Biochemist: One helical leucine sits at the centre of this site, ringed by antibody side chains. It belongs to the target, an HTH cro/C1-type domain-containing protein from Pseudomonadota.

The target sequence is: MDMRKLVGENFKRIRLSKGLTQEEFSALSGFSQQYISGLEGGRRNPTVVTLYELATALGISHLDLLRPTAGRGR

The starting antibody Fv is: VH: QVQLVQSGAEVKKPGASVKVSCKASGYTFDNDYMHWVRQAPGQGLEWMGRILVELGNTKYAPRLQDRVTMTRDTSTSTVYMELSSLRSEDTAVYYCARLTIDNMDFYWGQGTTVTVSS VL: DVVMTQSPLSLPVTLGQPASISCKSSQSLVASDGINLLHWFQQRPGQSPRRLIYKNSILASGVPDRFSGSGSGTDFTLKISRVEAEDVGVYYCMQMVQLPFTFGQGTRLEIK

Structure prediction before any mutation:
């Protein structure tokens, strides 16, 4: 299991479900759009603290970013 | 129903500071962004900054970043905006505005008039 | 900073007639997914602003469908198909592409 891909897929799914573009999230949260794009593509490995900050800025629990991928689970 | 109730009007001298409060009700006060926007007499709107309520972290407009501080008190569901080293051009109505993350709705407070005069 | 320029700044309109307000930005407001990050706000006399249109196309809750947004990139238009008395106020466009968020100067709509 690639945890970076899992986090990236979860983040993208949840961001899109909230109707947010990467640019909107970037402007609101302070994370660069380039960082968010890389995160969603599974190319970033956030620290535990950064994961919590990303989730909070998206209005969810960091547990939601770590949940197994929806293709087999929830 | 979402309500944002701001503190009352203030009259200040140049060089002083002002701290405006914005008390929220009608929603969970921990998952949204609170923005501050001001409007000088006869002028348009100027975005001052925002605070992410849960984390307390802030972003400020560069023109104001040396003078503005935004804080929150989750126990009273209140955010604060403090502007220091006041000048006459800081005379304005100051609005807090809640931005919901889920559908990007803006809800505005009633505004607080701050007058800076000698 | 992204500069937002509105025209006209003053717009007298006869009741029942259409109105158009232009907003131009100093740089593109198009997100990577093709969405324009441009909003429209209304401020009635003596009131706080309220959002009319989200992302140049989505009406905010309680906003009548006589309001619409059009345009893309750097050129945007707010239209009111038939102006009513309650439409008096100042209209602002706002970009949310990057910080600091910036507004147009405002367009004052009046009934003549």
């Amino acid at each position: 299991m690639d945890m970076r891909k899992l986090v990236g897929e979860n983040f993208k799914r949840i961001r899109l479900s909230k109707g947010l573009t990467q640019e909107e999230f970037s402007a609101l949260s302070g994370f660069s759009q380039q960082y968010i794009s890389g995160l969603e593509g599974g190319r970033r490995n956030p620290t535990v603290v950064t994961l919590y900050e990303l989730a909070t800025a998206l209005g969810i629990s960091h547990l939601d970013l770590l949940r197994p991928t929806a293709g087999r689970g929830r | 129903q979402v309500q944002l109730v701001q503190s009352g009007a203030e009259v200040k001298k140049p060089g002083a500071s002002v701290k405006v409060s914005c008390k929220a009700s009608g929603y969970t006060f921990d998952n949204d962004y609170m923005h501050w926007v001001r409007q000088a007499p006869g002028q348009g709107l100027e975005w001052m900054g925002r605070i992410l309520v849960e984390l307390g972290n802030t972003k400020y407009a560069p023109r104001l970043q040396d003078r503005v501080t935004m804080t929150r008190d989750t126990s009273t569901s209140t955010v604060y905006m403090e502007l220091s080293s006041l000048r006459s051009e800081d005379t304005a109505v100051y609005y807090c505005a809640r931005l919901t993350i889920d559908n990007m709705d803006f809800y505005w407070g009633q505004g607080t008039t701050v007058t800076v005069s000698s | 900073d992204v500069v937002m320029t509105q025209s006209p700044l003053s717009l007298p309109v006869t009741l029942g007639q259409p109105a158009s307000i232009s907003c131009k930005s100093s740089q593109s407001l198009v997100a990577s997914d093709g969405i324009n990050l441009l909003h429209w706000f209304q401020q009635r006399p003596g009131q706080s602003p309220r959002r009319l249109i989200y992302k140049n196309s989505i009406l905010a809750s309680g906003v009548p469908d006589r309001f619409s947004g059009s345009g893309s990139g750097t050129d945007f238009t707010l239209k009111i198909s038939r102006v009513e008395a309650e439409d008096v106020g100042v209209y602002y466009c706002m970009q949310m592409v990057q910080l600091p968020f910036t507004f147009g100067q405002g367009t004052r709509l009046e009934i003549k």

How do they meet?

Structural biologist: That is target Leu28, and the VH loops and VL CDR-L3 gather around it. CDR-L1 and CDR-L2 face a more polar stretch, including target Thr21, Glu23 and Glu24. Numbering runs sequentially along each chain. All structures and changes in binding here are predicted, not measured.

Biochemist: Call the best design so far the template. Do VH Leu99 to Tyr, Asn103 to Gly and Phe106 to Thr, with VL Phe101 to Tyr, make a better or worse binder?

Structural biologist: A far worse one, by prediction. VH Leu99 and VL Phe101 both rest against target Leu28, while the other two lack steady contacts. The mutant has no reliable pose. Tyrosines may crowd that greasy spot, but the swaps cannot be judged separately.

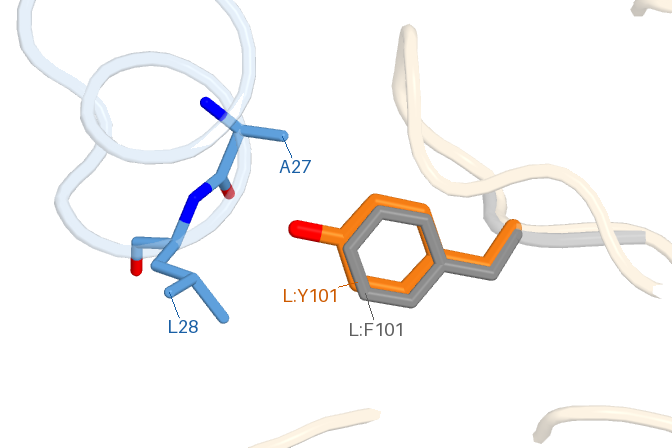
VL Phe101 to Tyr is overlaid on the template's pose, with the old side chain gray, the new one orange, and target Ala27 and Leu28 blue. These views use one predicted model apiece and draw its polar contacts as dashes; the text counts only contacts that most of the models share.

Biochemist: Does VH Glu54 to Thr enhance affinity over the template?

Structural biologist: No, predicted affinity is comparable. Either side chain in CDR-H2 lies against target Thr56, suggesting that this contact needs no charge. VH Asn31 picks up target Gly59 without evident benefit, and the template stays.

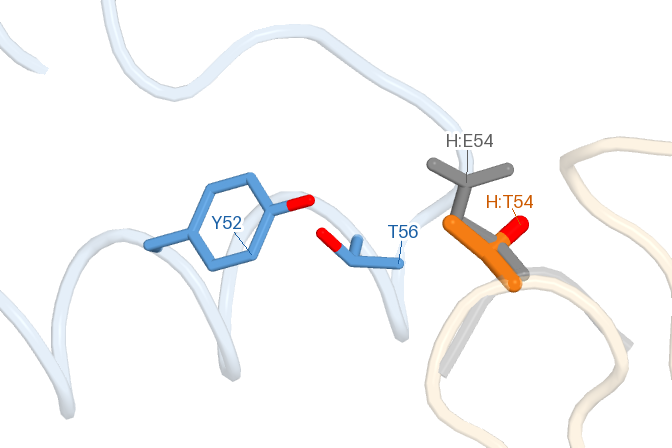
VH Glu54 to Thr is shown beside target Tyr52 and Thr56.

Biochemist: How would you describe the impact of VH Ile101 to Met?

Structural biologist: Negative, the prediction says. This CDR-H3 isoleucine nestles against target Leu20 and Leu58, whereas methionine only grazes them and their neighbours. Both are hydrophobic, so the compact, branched shape probably matters.

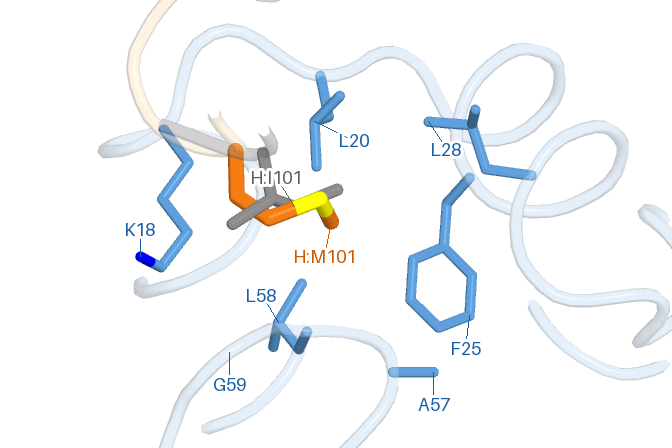
VH Ile101 to Met is shown among target Lys18, Leu20, Ala57 and Leu58.

Biochemist: Take VH Tyr33 to Gly and Leu99 to Ile, with VL Leu37 to Asp and Leu99 to Tyr. Better, worse or the same?

Structural biologist: Far worse as modelled, with no dependable pose. In the template, both VH residues touch target Leu28, VL Leu37 lies along target Glu23 and Glu24, and VL Leu99 skims target Ala27. Removing a ring and putting an acid beside two glutamates are both plausible costs.

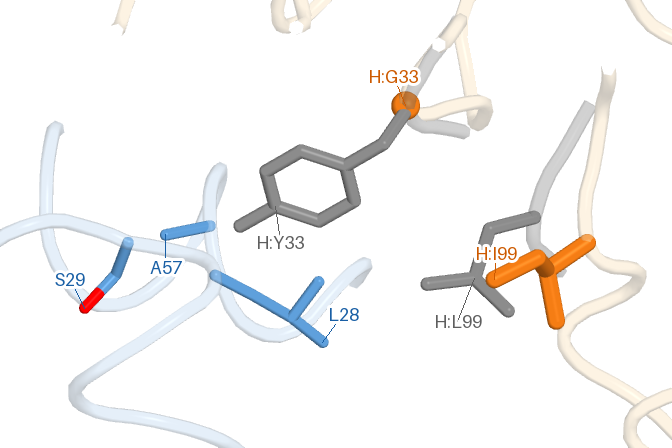
VH Tyr33 to Gly and Leu99 to Ile are overlaid on the template's pose near target Leu28, Ser29 and Ala57.

Biochemist: Do VH Tyr33 to Gly and Leu52 to Gly, plus VL Asp33 to Arg, strengthen or weaken the complex?

Structural biologist: They are predicted to weaken it greatly. VH Tyr33 normally hydrogen-bonds to the backbone of target Ala57, VH Leu52 covers target Thr56 and Ala57, and VL Asp33 meets target Thr21. The new contacts are uncertain, but glycines would leave little to hold that helix.

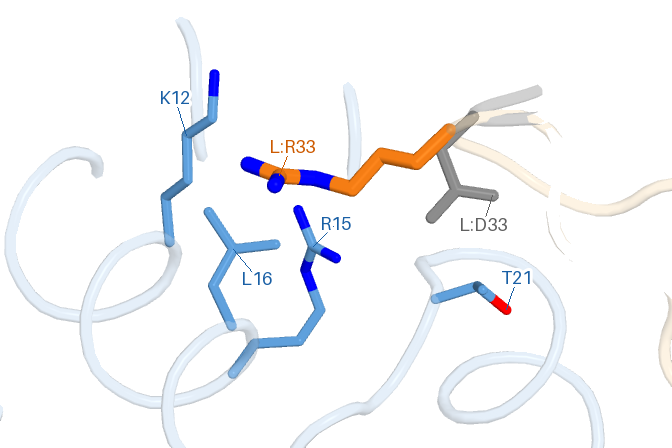
VL Asp33 to Arg is overlaid on the template's pose near target Arg15 and Thr21.

Biochemist: Is the binder better or worse with VH Leu99 to Val, Ile101 to Tyr and Met104 to His?

Structural biologist: Much worse, as computed. These CDR-H3 residues together cover target Leu20, Leu28 and Leu58. The mutant cannot be placed reliably, though I suspect a shorter chain and two polar rings match those leucines poorly.

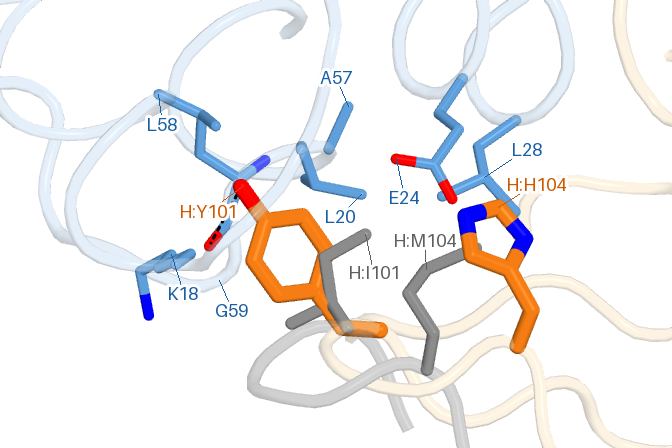
VH Ile101 to Tyr and Met104 to His appear with target Leu20, Leu28 and Leu58.

Biochemist: Is affinity enhanced by VL Ala31 to Ser, Leu37 to Trp and Tyr54 to Phe?

Structural biologist: No, expected affinity is sharply diminished. VL Ala31 and Leu37 sit against target Glu23, and the framework residue VL Tyr54 hydrogen-bonds to target Glu24. Phenylalanine cannot make that bond and tryptophan may be too bulky, but no trustworthy pose settles the cause.

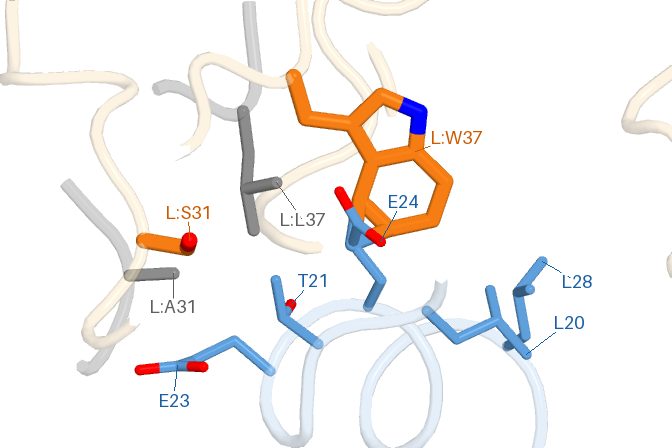
VL Leu37 to Trp and Ala31 to Ser appear with target Thr21, Glu23 and Glu24.

Biochemist: What is the impact of VH Tyr33 to Leu with VL Ser32 to Arg and Lys55 to Thr?

Structural biologist: Strongly negative in the prediction, with the pose unresolved. All three original residues make hydrogen bonds: VH Tyr33 to the target's Ala57 backbone, VL Ser32 to its Glu23, and VL Lys55 to its Gly19 backbone. The lysine also forms a salt bridge with target Glu24. An arginine near the acids apparently cannot make up for disturbing this network.

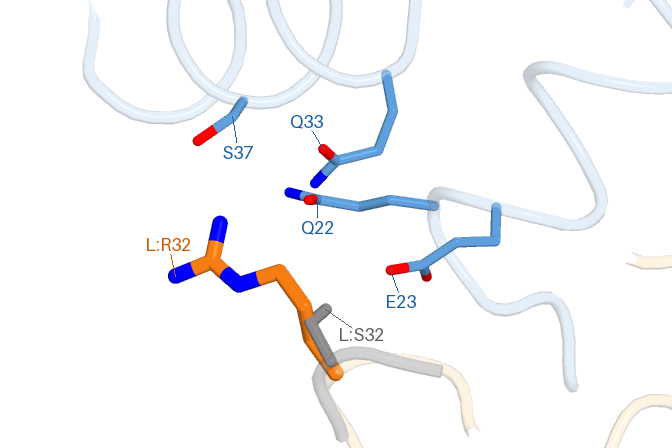
VL Ser32 to Arg is overlaid on the template's pose near target Glu23 and Gln33.

Biochemist: Is the mutant with VH Asp30 to Thr, VL Val97 to Ile and VL Leu99 to Ala better, worse or the same?

Structural biologist: Better, by prediction, and it becomes the template. The contacts do not explain why. Before and after, VH position 30 has no steady partner, VL position 97 brushes target Glu23 and Ala27, and VL position 99 just reaches that alanine.

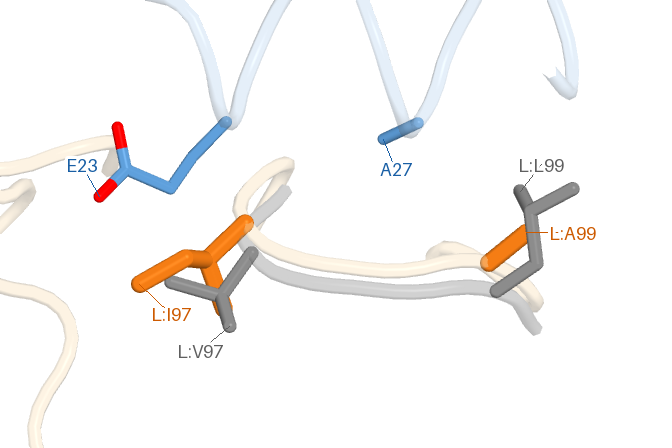
VL Val97 to Ile and Leu99 to Ala are shown beside target Glu23 and Ala27.

Biochemist: Do VH Leu55 to Phe, Leu99 to Val and Ile101 to Leu, with VL Tyr54 to Leu, strengthen or weaken that complex?

Structural biologist: They weaken it severely in the model, leaving no credible pose. VH Leu55 leans on target Tyr52, Glu53 and Thr56, and VH Leu99 and Ile101 on the target's leucine patch. VL Tyr54 has no steady contact in this template. All the replacements are hydrophobic, so greasiness alone seems insufficient.

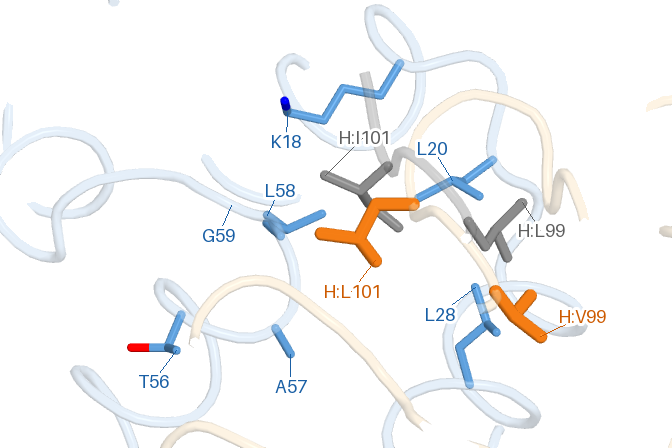
VH Ile101 to Leu and Leu99 to Val appear with target Leu20, Leu28 and Leu58.

Biochemist: Do VL Ala31 to Asn, Ile97 to Ser and Ala99 to Leu give a better or worse binder?

Structural biologist: Neither; predicted binding stays comparable, so the template holds. VL Ala31 touches target Thr21 and Glu23, while asparagine engages only the glutamate and adds a hydrogen bond. The other two positions remain marginal. Losses may offset that bond: the VL Ser32 backbone releases target Glu23, VL Asp33 leaves target Thr21, and VH Arg50 lets go of the target's Ser29 backbone.

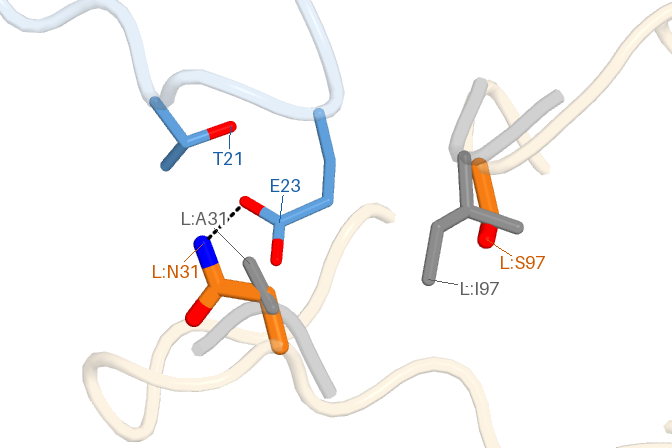
VL Ala31 to Asn and Ile97 to Ser are shown with target Thr21 and Glu23.

Biochemist: Does a mutant with VH Tyr33 to Gln, VH Glu54 to Ile and VL Phe101 to Tyr show enhanced affinity?

Structural biologist: No, computed affinity is greatly diminished, and its placement is uncertain. In the template, both aromatics press on target Leu28, and VH Glu54 now hydrogen-bonds to target Tyr52. More polar groups around the leucine may be the trouble, though no swap is isolated.

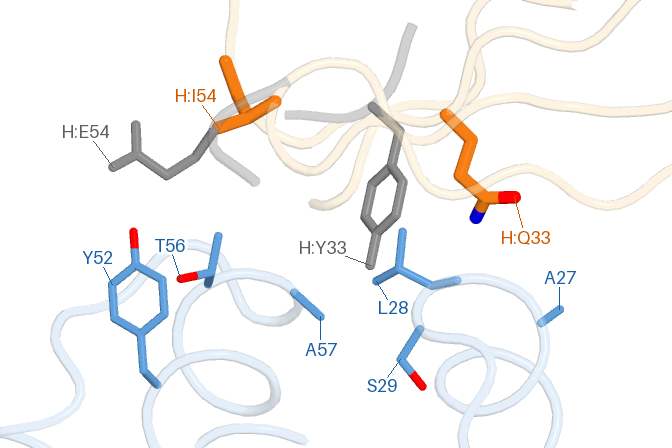
VH Tyr33 to Gln and Glu54 to Ile appear with target Leu28, Tyr52 and Ala57.

Biochemist: How does VH Asp102 to Gln affect binding?

Structural biologist: Negatively, according to the prediction. The CDR-H3 aspartate forms a salt bridge with target Lys18, which neutral glutamine hardly contacts. That points to a useful charge pair beside the hydrophobic patch.

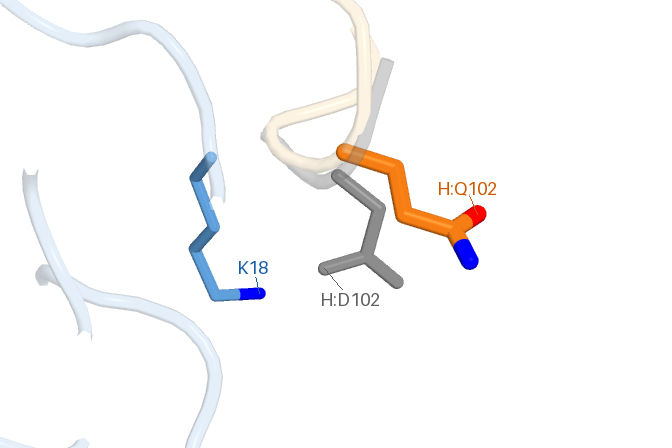
VH Asp102 to Gln is shown beside target Lys18.

Biochemist: And VH Glu54 to Gly: better, worse or the same?

Structural biologist: Better as modelled, so glycine enters the template. Yet the hydrogen bond to target Tyr52 goes, contact with target Thr56 becomes faint, and VH Leu52 also leaves that threonine. Those losses cannot explain a gain. Since threonine here made little difference earlier, perhaps glycine's backbone freedom eases the CDR-H2 turn.

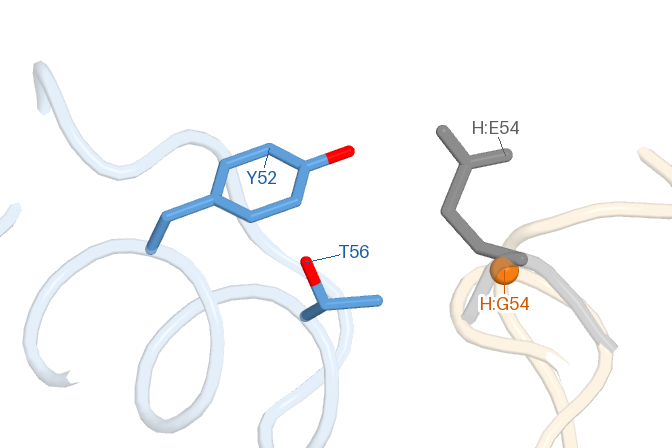
VH Glu54 to Gly is shown beside target Tyr52 and Thr56.

Biochemist: Does VH Ile101 to Tyr, on its own, strengthen or weaken the complex?

Structural biologist: It weakens the predicted complex. Tyrosine keeps target Leu20, reaches target Leu28 and Glu24, and hydrogen-bonds to the latter's backbone. However, it gives up target Leu58, and VH Met104 loses target Leu28. As with methionine, losing isoleucine's fit seems to outweigh any new contacts.

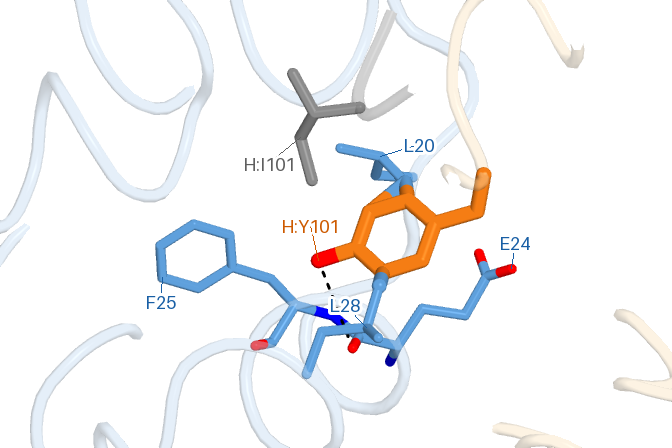
VH Ile101 to Tyr appears near target Leu20, Glu24 and Leu28, with the template overlaid on the mutant's pose.

Biochemist: Do VH Arg50 to Lys, VL Ser32 to Asp and VL Asp33 to Leu make a better or worse binder?

Structural biologist: A far worse one is predicted, with no settled pose. VH Arg50 hydrogen-bonds to the target's Leu28 backbone, which lysine might not reach. VL Ser32 bonds to target Glu23, which aspartate could repel, and VL Asp33 touches target Thr21. Any of the swaps could contribute.

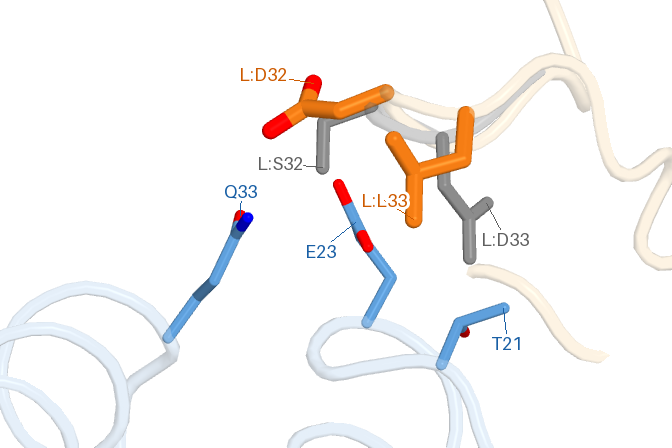
VL Ser32 to Asp and Asp33 to Leu are overlaid on the template's pose near target Thr21, Glu23 and Gln33.

Biochemist: Is affinity enhanced by VH Asn31 to Thr and Thr100 to Asp, with VL Ser32 to Thr and Ile35 to Thr?

Structural biologist: Yes, predicted affinity is enhanced, and all four carry forward. VH Thr31 settles against target Gly59, which asparagine only skims, while VH position 100 still has no steady partner. VL Thr32 keeps serine's backbone and side-chain bonds to target Glu23. Contact with target Thr21 fades at VL position 35 and disappears at VL Asp33. The closer fit on the glycine may help, but no single swap can take the credit.

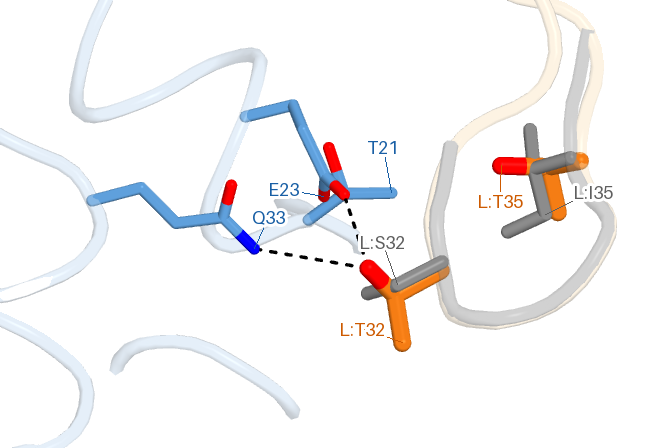
VL Ser32 to Thr and Ile35 to Thr appear with target Thr21, Glu23 and Gln33.

Biochemist: Which design comes out best overall?

Structural biologist: That one, predicted to bind far better than the start, with moderate confidence in its modelled interface. It carries VH Thr30, Thr31, Gly54 and Asp100, and VL Thr32, Thr35, Ile97 and Ala99.

Its sequence is: VH: QVQLVQSGAEVKKPGASVKVSCKASGYTFTTDYMHWVRQAPGQGLEWMGRILVGLGNTKYAPRLQDRVTMTRDTSTSTVYMELSSLRSEDTAVYYCARLDIDNMDFYWGQGTTVTVSS VL: DVVMTQSPLSLPVTLGQPASISCKSSQSLVATDGTNLLHWFQQRPGQSPRRLIYKNSILASGVPDRFSGSGSGTDFTLKISRVEAEDVGVYYCMQMIQAPFTFGQGTRLEIK

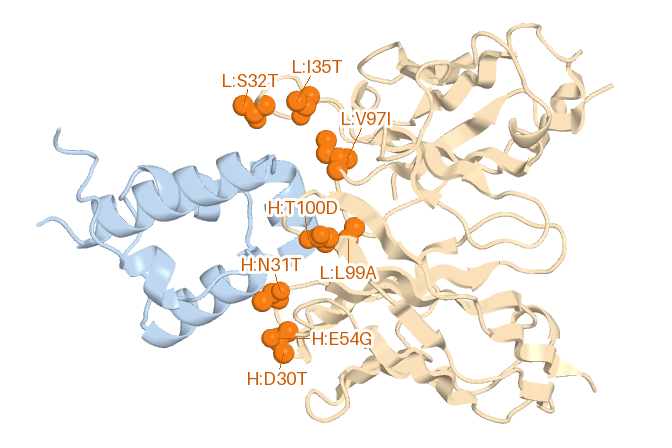
The whole final complex shows the target in pale blue and the binder in pale orange, with side chains that differ from the start as orange spheres.

Biochemist: So what does this target want from a binder?

Structural biologist: The predictions favor closely fitted hydrophobic side chains over its leucines. The clearest case is VH Ile101 against target Leu20 and Leu58, where both methionine and tyrosine do worse. VH Tyr33, VH Leu99 and VL Phe101 surround target Leu28, while VH Leu52, Leu55 and Met104 extend the packing, though the evidence for these comes from combined swaps.

Around that patch, they favor matched polar partners: an acid at VH 102 for target Lys18, a small hydroxyl side chain at VL 32 for target Glu23, lysine at VL 55 for target Glu24, and arginine at VH 50 for the target backbone. Of these, only the acid is tested alone. At the rim, glycine is preferred at VH 54, despite touching less.

They argue against stripping the aromatics, crowding the leucines with bulky or polar groups, and placing acids at VL 32 or 37 beside the target's glutamates. An extra hydrogen bond is not favored when it costs existing packing.